Substitutions in a minibinder designed against a Myxococcia UspA domain-containing protein

Target sequence: MKKVNSILCAIDLSQHSAQVLEQCFRFVNQLGAERLVVLHTCHSEQISTSDGPISAPIEECFSDAKLKLEKLIQKQDPIQADISIRVIEGDPVDTILKTVETTETDLVILGTGGKTGINRFLLGSVAENVTRKSTTPVLIVRAQ

Starting minibinder, 76 residues: MPPLPEFSFEVKAALALELLEIAREAPEPGEGRYRLQRAYNLVFGYDLDEVREDPELFEREVADFREAKDEIRAAR

In silico complex, binder last:
Amino acid sequence: MKKVNSILCAIDLSQHSAQVLEQCFRFVNQLGAERLVVLHTCHSEQISTSDGPISAPIEECFSDAKLKLEKLIQKQDPIQADISIRVIEGDPVDTILKTVETTETDLVILGTGGKTGINRFLLGSVAENVTRKSTTPVLIVRAQ
Amino acid sequence: MPPLPEFSFEVKAALALELLEIAREAPEPGEGRYRLQRAYNLVFGYDLDEVREDPELFEREVADFREAKDEIRAAR
């Protein structure tokens, strides 16, 4: 029997993130994982001004995302695993795949990318690409 | 046909462990692993009531799950 020691949960900070994290915590408890990494990927956004486009400061995305993730985690029932938060700039797919390797992840947990109702069988592009490319198993969970 | 069974969270977690075991037998990503993971996520990772609304999809994904598992194990 194999153990799942490290779980990676990628959170996009959408309206469904709390429920995705809730399901993630259930897997952590049921599987007895020792570590959980909660990952968010920040993108620099261009902001149009009268002098041309500029990028928003990435540091604001990092601090905002970290605060939101801390609040989401605080609202969940406690788990025994060590929880760490990672906020990384870059492409979500590449960032997830790299974090799998650097944290020795045994299982990746993703949400459906906001798909609900009639589109319930569609995967978002991040989930599809991670599932296709990951060396580690990927679970997709739904809010609700 | 009878309705599809409800899977408890404990069953979904046990199947996730089986997925991990099979992935370790063929550690490199390939079409067989992708099909296995996709079938798992469509049947066991989604809300089963939504999957039950399309029993032909369920049967196809279960068949893909079994076939992909057999292909991975035969390639050893």
């Amino acid at each position: 029997m194999k153990k799942v020691n490290s779980i990676l949960c990628a959170i996009d900070l959408s309206q469904h993130s709390a429920q995705v994290l809730e399901q993630c915590f259930r897997f952590v408890n049921q599987l007895g994982a020792e570590r959980l990494v909660v990952l968010h990927t920040c993108h620099s956004e261009q902001i149009s001004t009268s002098d041309g486009p500029i990028s928003a400061p990435i540091e604001e995305c990092f601090s905002d995302a970290k605060l939101k993730l801390e609040k989401l985690i605080q609202k969940q029932d406690p788990i025994q695993a060590d929880i760490s938060i990672r906020v990384i700039e870059g492409d979500p797919v590449d960032t997830i795949l790299k974090t799998v390797e650097t944290t020795e992840t045994d299982l990746v947990i993703l949400g459906t990318g906001g798909k609900t109702g009639i589109n319930r069988f569609l995967l978002g592009s991040v989930a599809e690409n991670v599932t296709r490319k990951s060396t580690t198993p990927v679970l997709i969970v739904r809010a609700q | 046909m009878p309705p599809l069974p409800e899977f408890s969270f404990e069953v979904k977690a046990a199947l996730a462990l089986e997925l991990l075991e099979i992935a370790r037998e063929a550690p490199e990503p390939g079409e067989g692993r992708y099909r296995l993971q996709r079938a798992y996520n469509l049947v066991f990772g989604y809300d089963l009531d939504e999957v039950r609304e399309d029993p032909e999809l369920f049967e196809r994904e279960v068949a893909d799950f079994r076939e992909a598992k057999d292909e991975i194990r035969a390639a050893r």

The site had two adjoining parts. Binder helix 1 lay against target F27, Q30 and L31 and reached toward K2 and D106. Binder helix 2 followed the target from E128 to R142, including a largely nonpolar stretch at P137 to I140 whose backbone offered hydrogen bonds. All structures and outcomes here were computed, and none was tested experimentally. Each mutant was built on and compared with the baseline, the best design up to that point.

P27N came out behind in the prediction. The binder's loop proline had only grazed target T135, and the mutant could not be placed reliably. Proline may have mattered by stiffening the loop between helices 1 and 2.

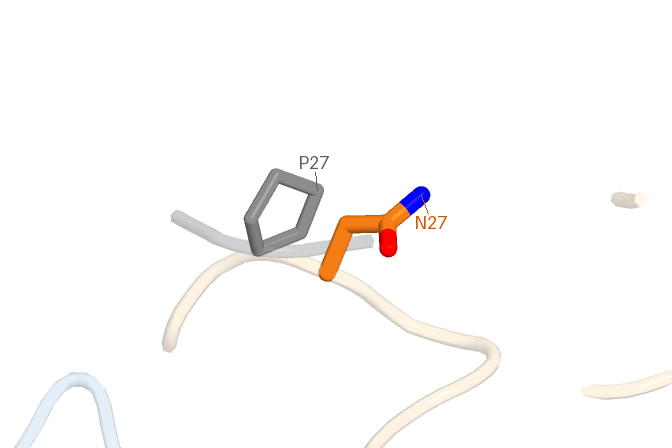
P27N, with no target residue near enough to draw; close-ups show the old side chain in gray, the new in orange and target residues in blue. In every panel, a dashed line is a polar contact in that particular model; the text counts only contacts that most of the models share.

Q37K+G45R was a far poorer predicted binder, with no dependable pose. In helix 2, Q37 had rested on target T131 and P137 and hydrogen-bonded to the V138 backbone, while G45 skimmed target I140 to R142. Either new positive charge could have been unwelcome, given target R132 and R142 nearby.

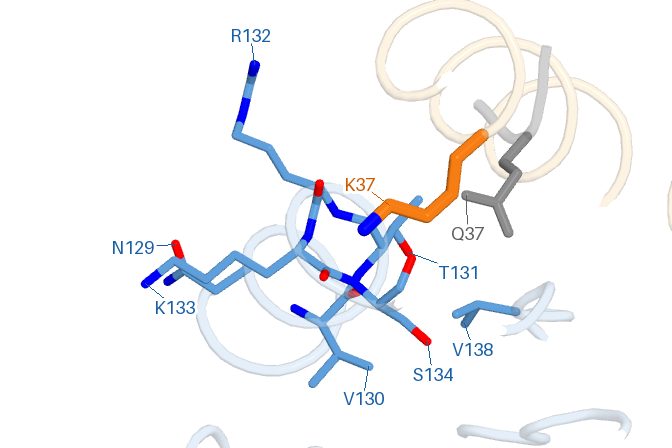
Q37K, overlaid on the earlier pose, near target T131, R132 and V138.

A13N+E53K fell far behind in the prediction and left the binding mode uncertain. Binder A13 had nestled against target F27, Q30 and L31, whereas E53 in helix 3 had no lasting contact. A larger, polar residue in that snug spot was the likelier cause, although it was not tested alone.

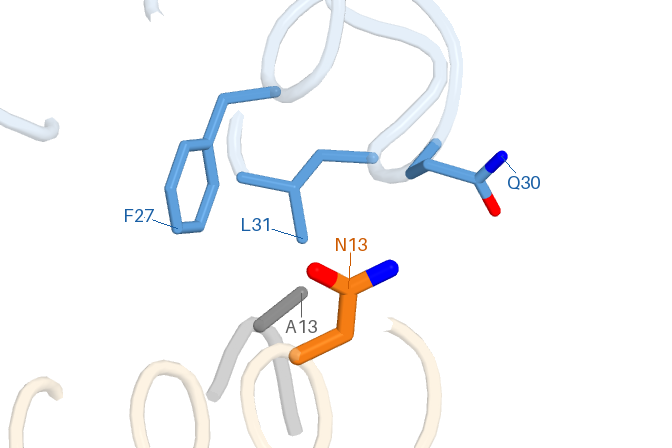
A13N beside target F27, Q30 and L31.

L20I+Q37Y came out ahead in the prediction and became the baseline. In helix 1, isoleucine kept the leucine's contact with target P137 and added D106 and L107. Tyrosine gave up the glutamine's hydrogen bond to target V138 but lay across T131, T136 and P137. Binder R24 also gained a hydrogen bond to the target K3 backbone. Broader packing plausibly explained the gain, though the two contributions could not be separated here.

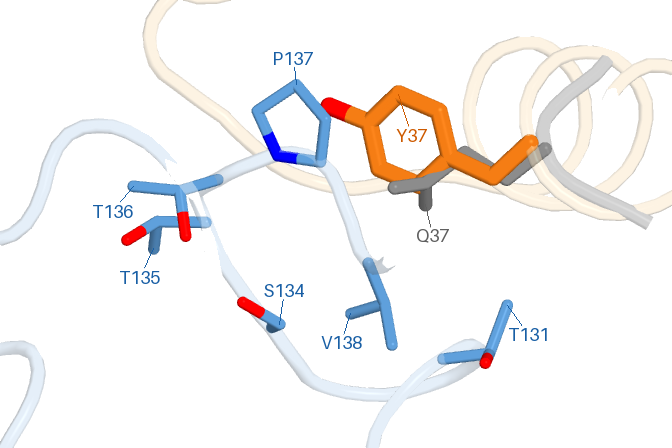
Q37Y among target T131, T136, P137 and V138.

R33G+Y34W was a much poorer predicted binder and had no convincing placement. In helix 2, R33 had hydrogen-bonded to the target T135 backbone, and Y34 had bonded to target E128 while leaning on T131 and R132. Glycine removed one donor and may have loosened the helix, while tryptophan replaced the hydroxyl-bearing ring with a bulkier one.

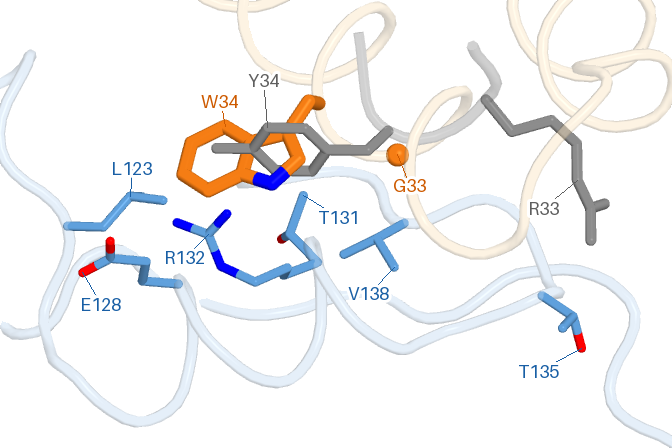
R33G+Y34W near target E128, T131, R132 and T135.

With Y37R, the design dropped far behind in the prediction, and its position on the target became uncertain. A flexible, charged side chain was probably a poor substitute for a flat ring against target T131, T136 and P137.

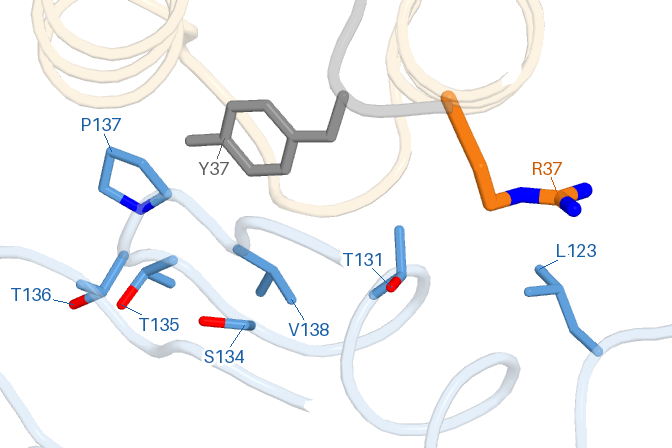
Y37R near target T131, T136 and P137.

Y34R+Y46L also finished far behind in the prediction, without a reliable pose. Arginine put a positive charge where Y34 had touched target R132. Leucine removed the ring that Y46, at the end of helix 2, had laid against target I140 and R142. Either could have been responsible.

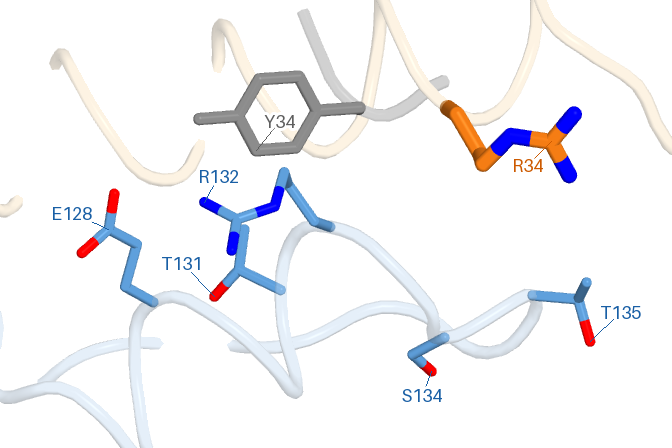
Y34R near target E128, T131 and R132.

I20D+R24Y made a far poorer predicted binder that could not be positioned with confidence. Aspartate brought a negative charge to where I20 had met target D106, L107 and P137. Tyrosine removed the salt bridge from R24, also in helix 1, to that same D106, so both substitutions seemed ill suited to the acidic target residue.

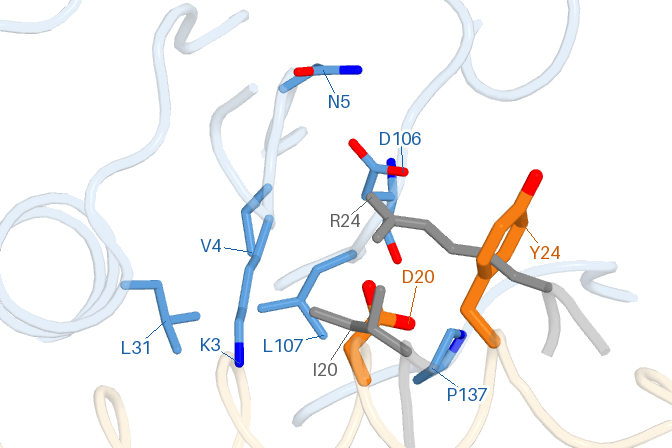
I20D+R24Y, overlaid on the earlier pose, near target K3, D106, L107 and P137.

Y37Q+L48A came out behind in the prediction. Glutamine recovered its hydrogen bond to the target V138 backbone but lost the ring's contacts with T136 and P137, and binder N41 lost its own bond to V138. The loop residue L48 had only brushed target R142, and alanine made no regular contact. The lost ring packing was a plausible cause, but was not isolated.

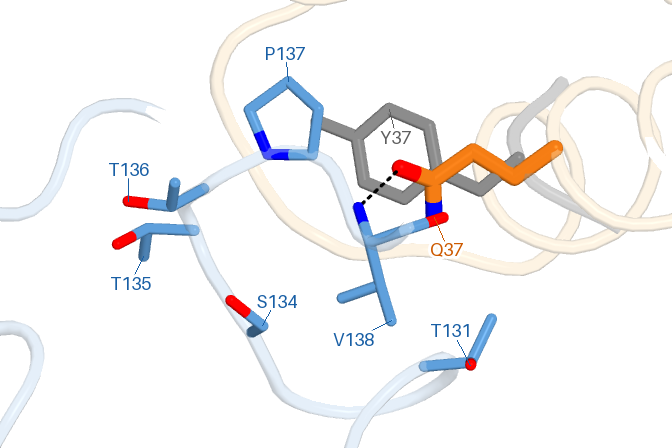
Y37Q near target T131, T136, P137 and V138.

Y34N+E50Y was a much poorer predicted binder, with an unresolved pose. Asparagine was probably too short to span target E128, T131 and R132 as Y34 had. In helix 3, tyrosine added bulk where E50 had rested on target I118.

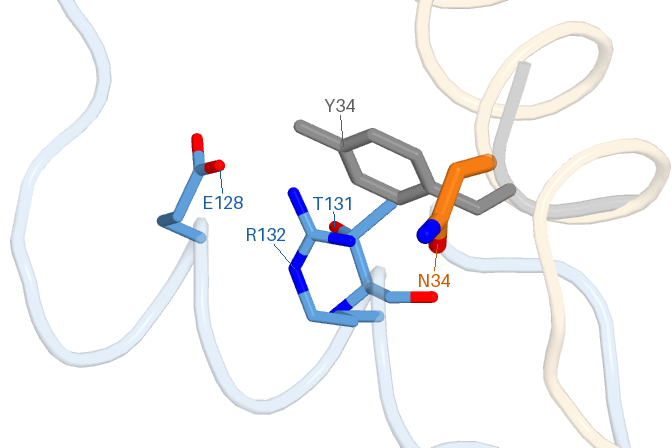
Y34N, overlaid on the earlier pose, near target E128, T131 and R132.

A16F put the design far behind in the prediction and yielded no trustworthy arrangement. The helix 1 alanine had sat against target L139, where there was presumably too little room for a phenyl ring.

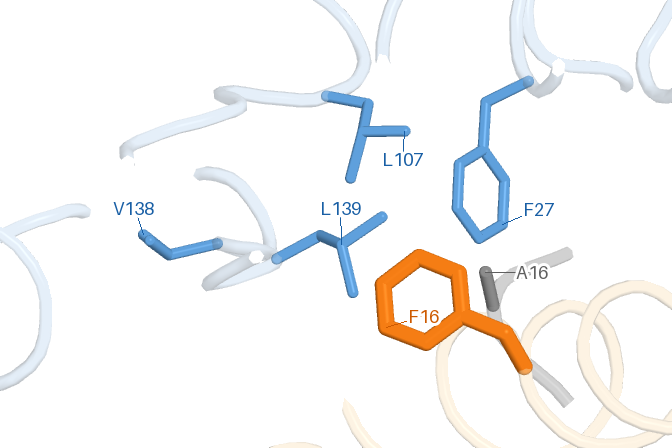
A16F near target F27, L107, V138 and L139.

R33K was a better predicted binder and was carried forward. Lysine preserved the positive charge and the hydrogen bond to the target T135 backbone, and binder Y46 picked up a contact with target T112. These small differences did not clearly explain the gain.

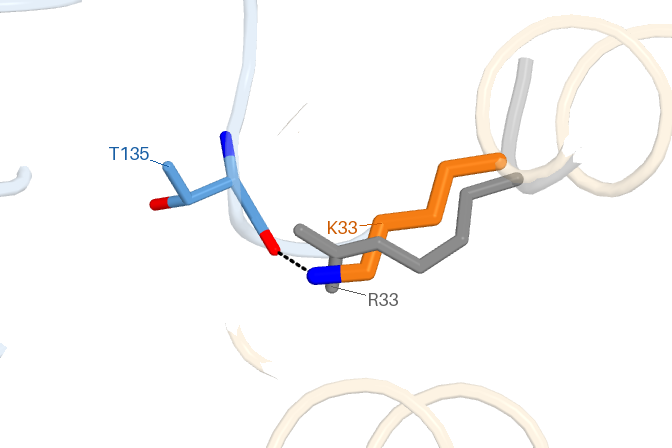
R33K beside target T135.

Y40F+G45A came out ahead in the prediction and formed the new baseline. Phenylalanine stayed on target L139, as tyrosine had, and alanine now reached L139 too, where glycine had only skimmed I140. Binder K12 and L42 gained contacts with target F27 and F121, respectively, although binder E31 lost its salt bridge to target R132. A more nonpolar surface around L139 and a steadier helix 2 were both possible reasons.

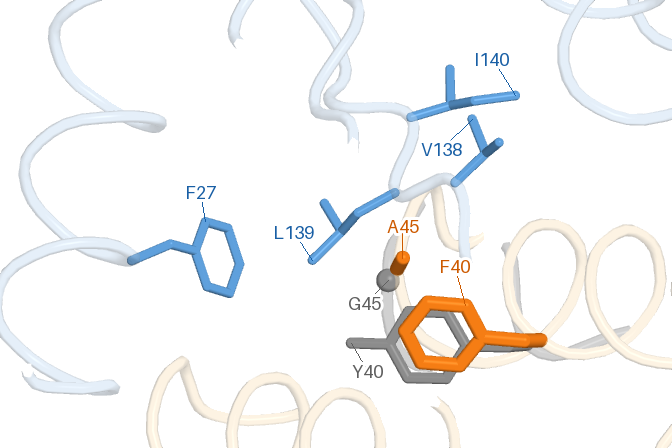
Y40F+G45A near target F27, V138, L139 and I140.

A13V was a poorer predicted binder. Valine touched the same target residues as alanine, F27, Q30 and L31, while binder D49 lost a distant salt bridge to target R142. The branched side chain may have nudged the helix, consistent with a preference for a small residue here.

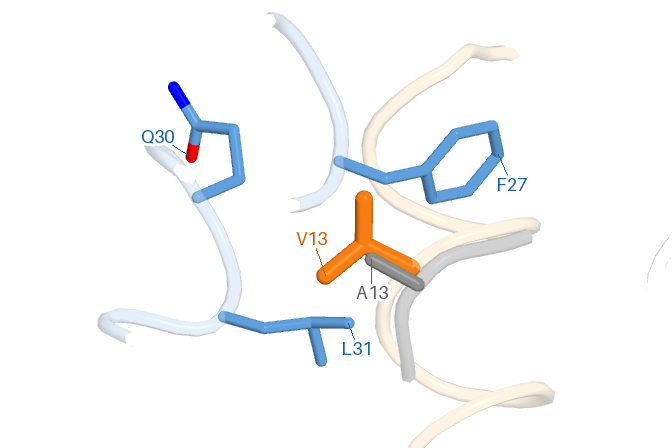
A13V beside target F27, Q30 and L31.

Y37Q, this time alone, came out far behind in the prediction. In this baseline, tyrosine hydrogen-bonded to the target T135 backbone and covered T136 and P137. Glutamine shifted to target T131, P137 and V138, bonding to the V138 backbone, and binder K33 lost its hold on T135. The tyrosine thus appeared to anchor this target loop and to support its neighbor.

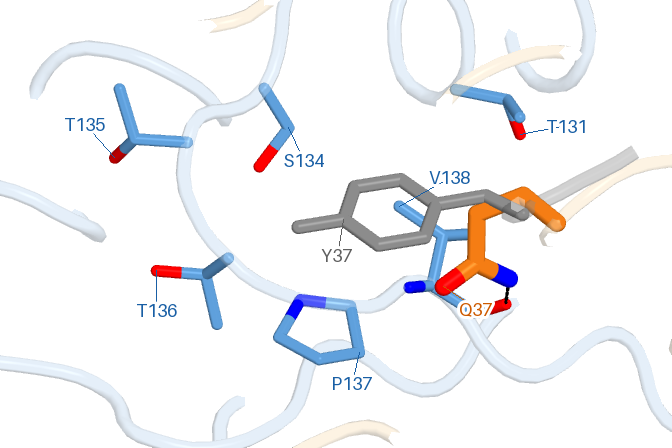
Y37Q near target T131, T135, T136, P137 and V138.

E61A fell behind in the prediction. The helix 4 glutamate had lain against target I118, which alanine no longer reached, and binder K12, K33 and A45 also lost packing contacts. The length of the side chain may have helped seat the binder.

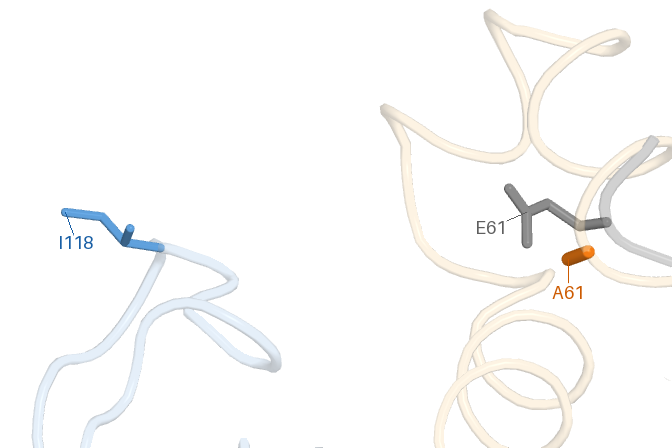
E61A near target I118.

L19I+Y34H was a far poorer predicted binder, and the pose moved. In helix 1, leucine had rested on target P137, whereas isoleucine only grazed L139. Histidine kept the tyrosine's hydrogen bond to target R132 and added one to T131, but no longer packed against T131. Binder K33 also lost its bond to target T135. The added polar contact evidently did not offset the losses.

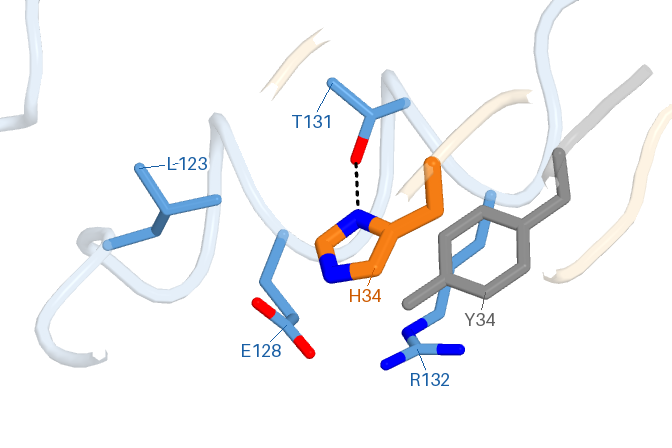
Y34H near target E128, T131 and R132.

Y37Q+Y46F ended far behind in the prediction. Glutamine again lost the hydrogen bond to target T135. Phenylalanine stayed on target T112, I140 and R142 and added L123, but lost the tyrosine's contacts with F121 and V141 and its hydrogen bonds to the G114 and I140 backbones. Because Y37Q alone had caused a large drop, the cost of Y46F remained unknown.

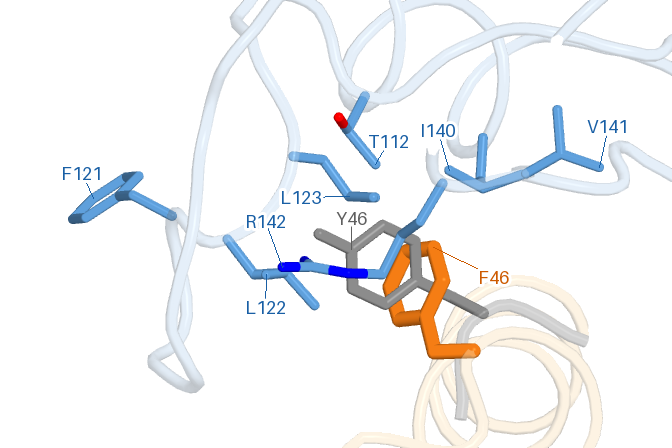
Y46F near target T112, F121, L123, I140 and R142.

The best design carried L20I+R33K+Q37Y+Y40F+G45A. It was a far better predicted binder than the starting design, with a confidently modelled interface.

Final sequence: MPPLPEFSFEVKAALALELIEIAREAPEPGEGKYRLYRAFNLVFAYDLDEVREDPELFEREVADFREAKDEIRAAR

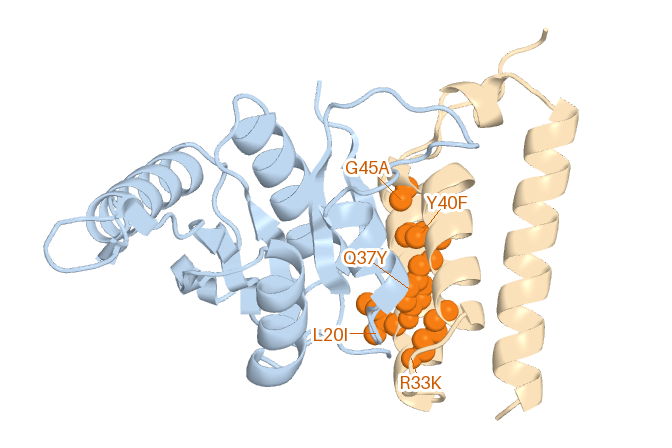
The final complex, with the target in pale blue, the binder in pale orange and side chains that differ from the start as orange spheres.

Overall, the predictions favored close nonpolar packing combined with hydrogen bonds to the target backbone. The clearest preference was for tyrosine at binder position 37, over target T135 to P137, with lysine at 33 bonding to T135. Helix 1 did best with alanine at 13 and 16 and with I20 and R24 facing target D106. F40 and A45, favored as a pair, covered target L139. Binder N41 and Y46 bonded to the backbone of the target strand at I140, Y34 lay on target T131 and R132, and the long side chain of E61 reached target I118. Every mutant replacing Y34 or Y46 fell far behind in the prediction, though each carried a second substitution. The predictions argued against extra bulk at 13 or 16, arginine or glutamine at 37, asparagine for the loop proline at 27 and alanine at 61, and less conclusively against an acidic residue at 20.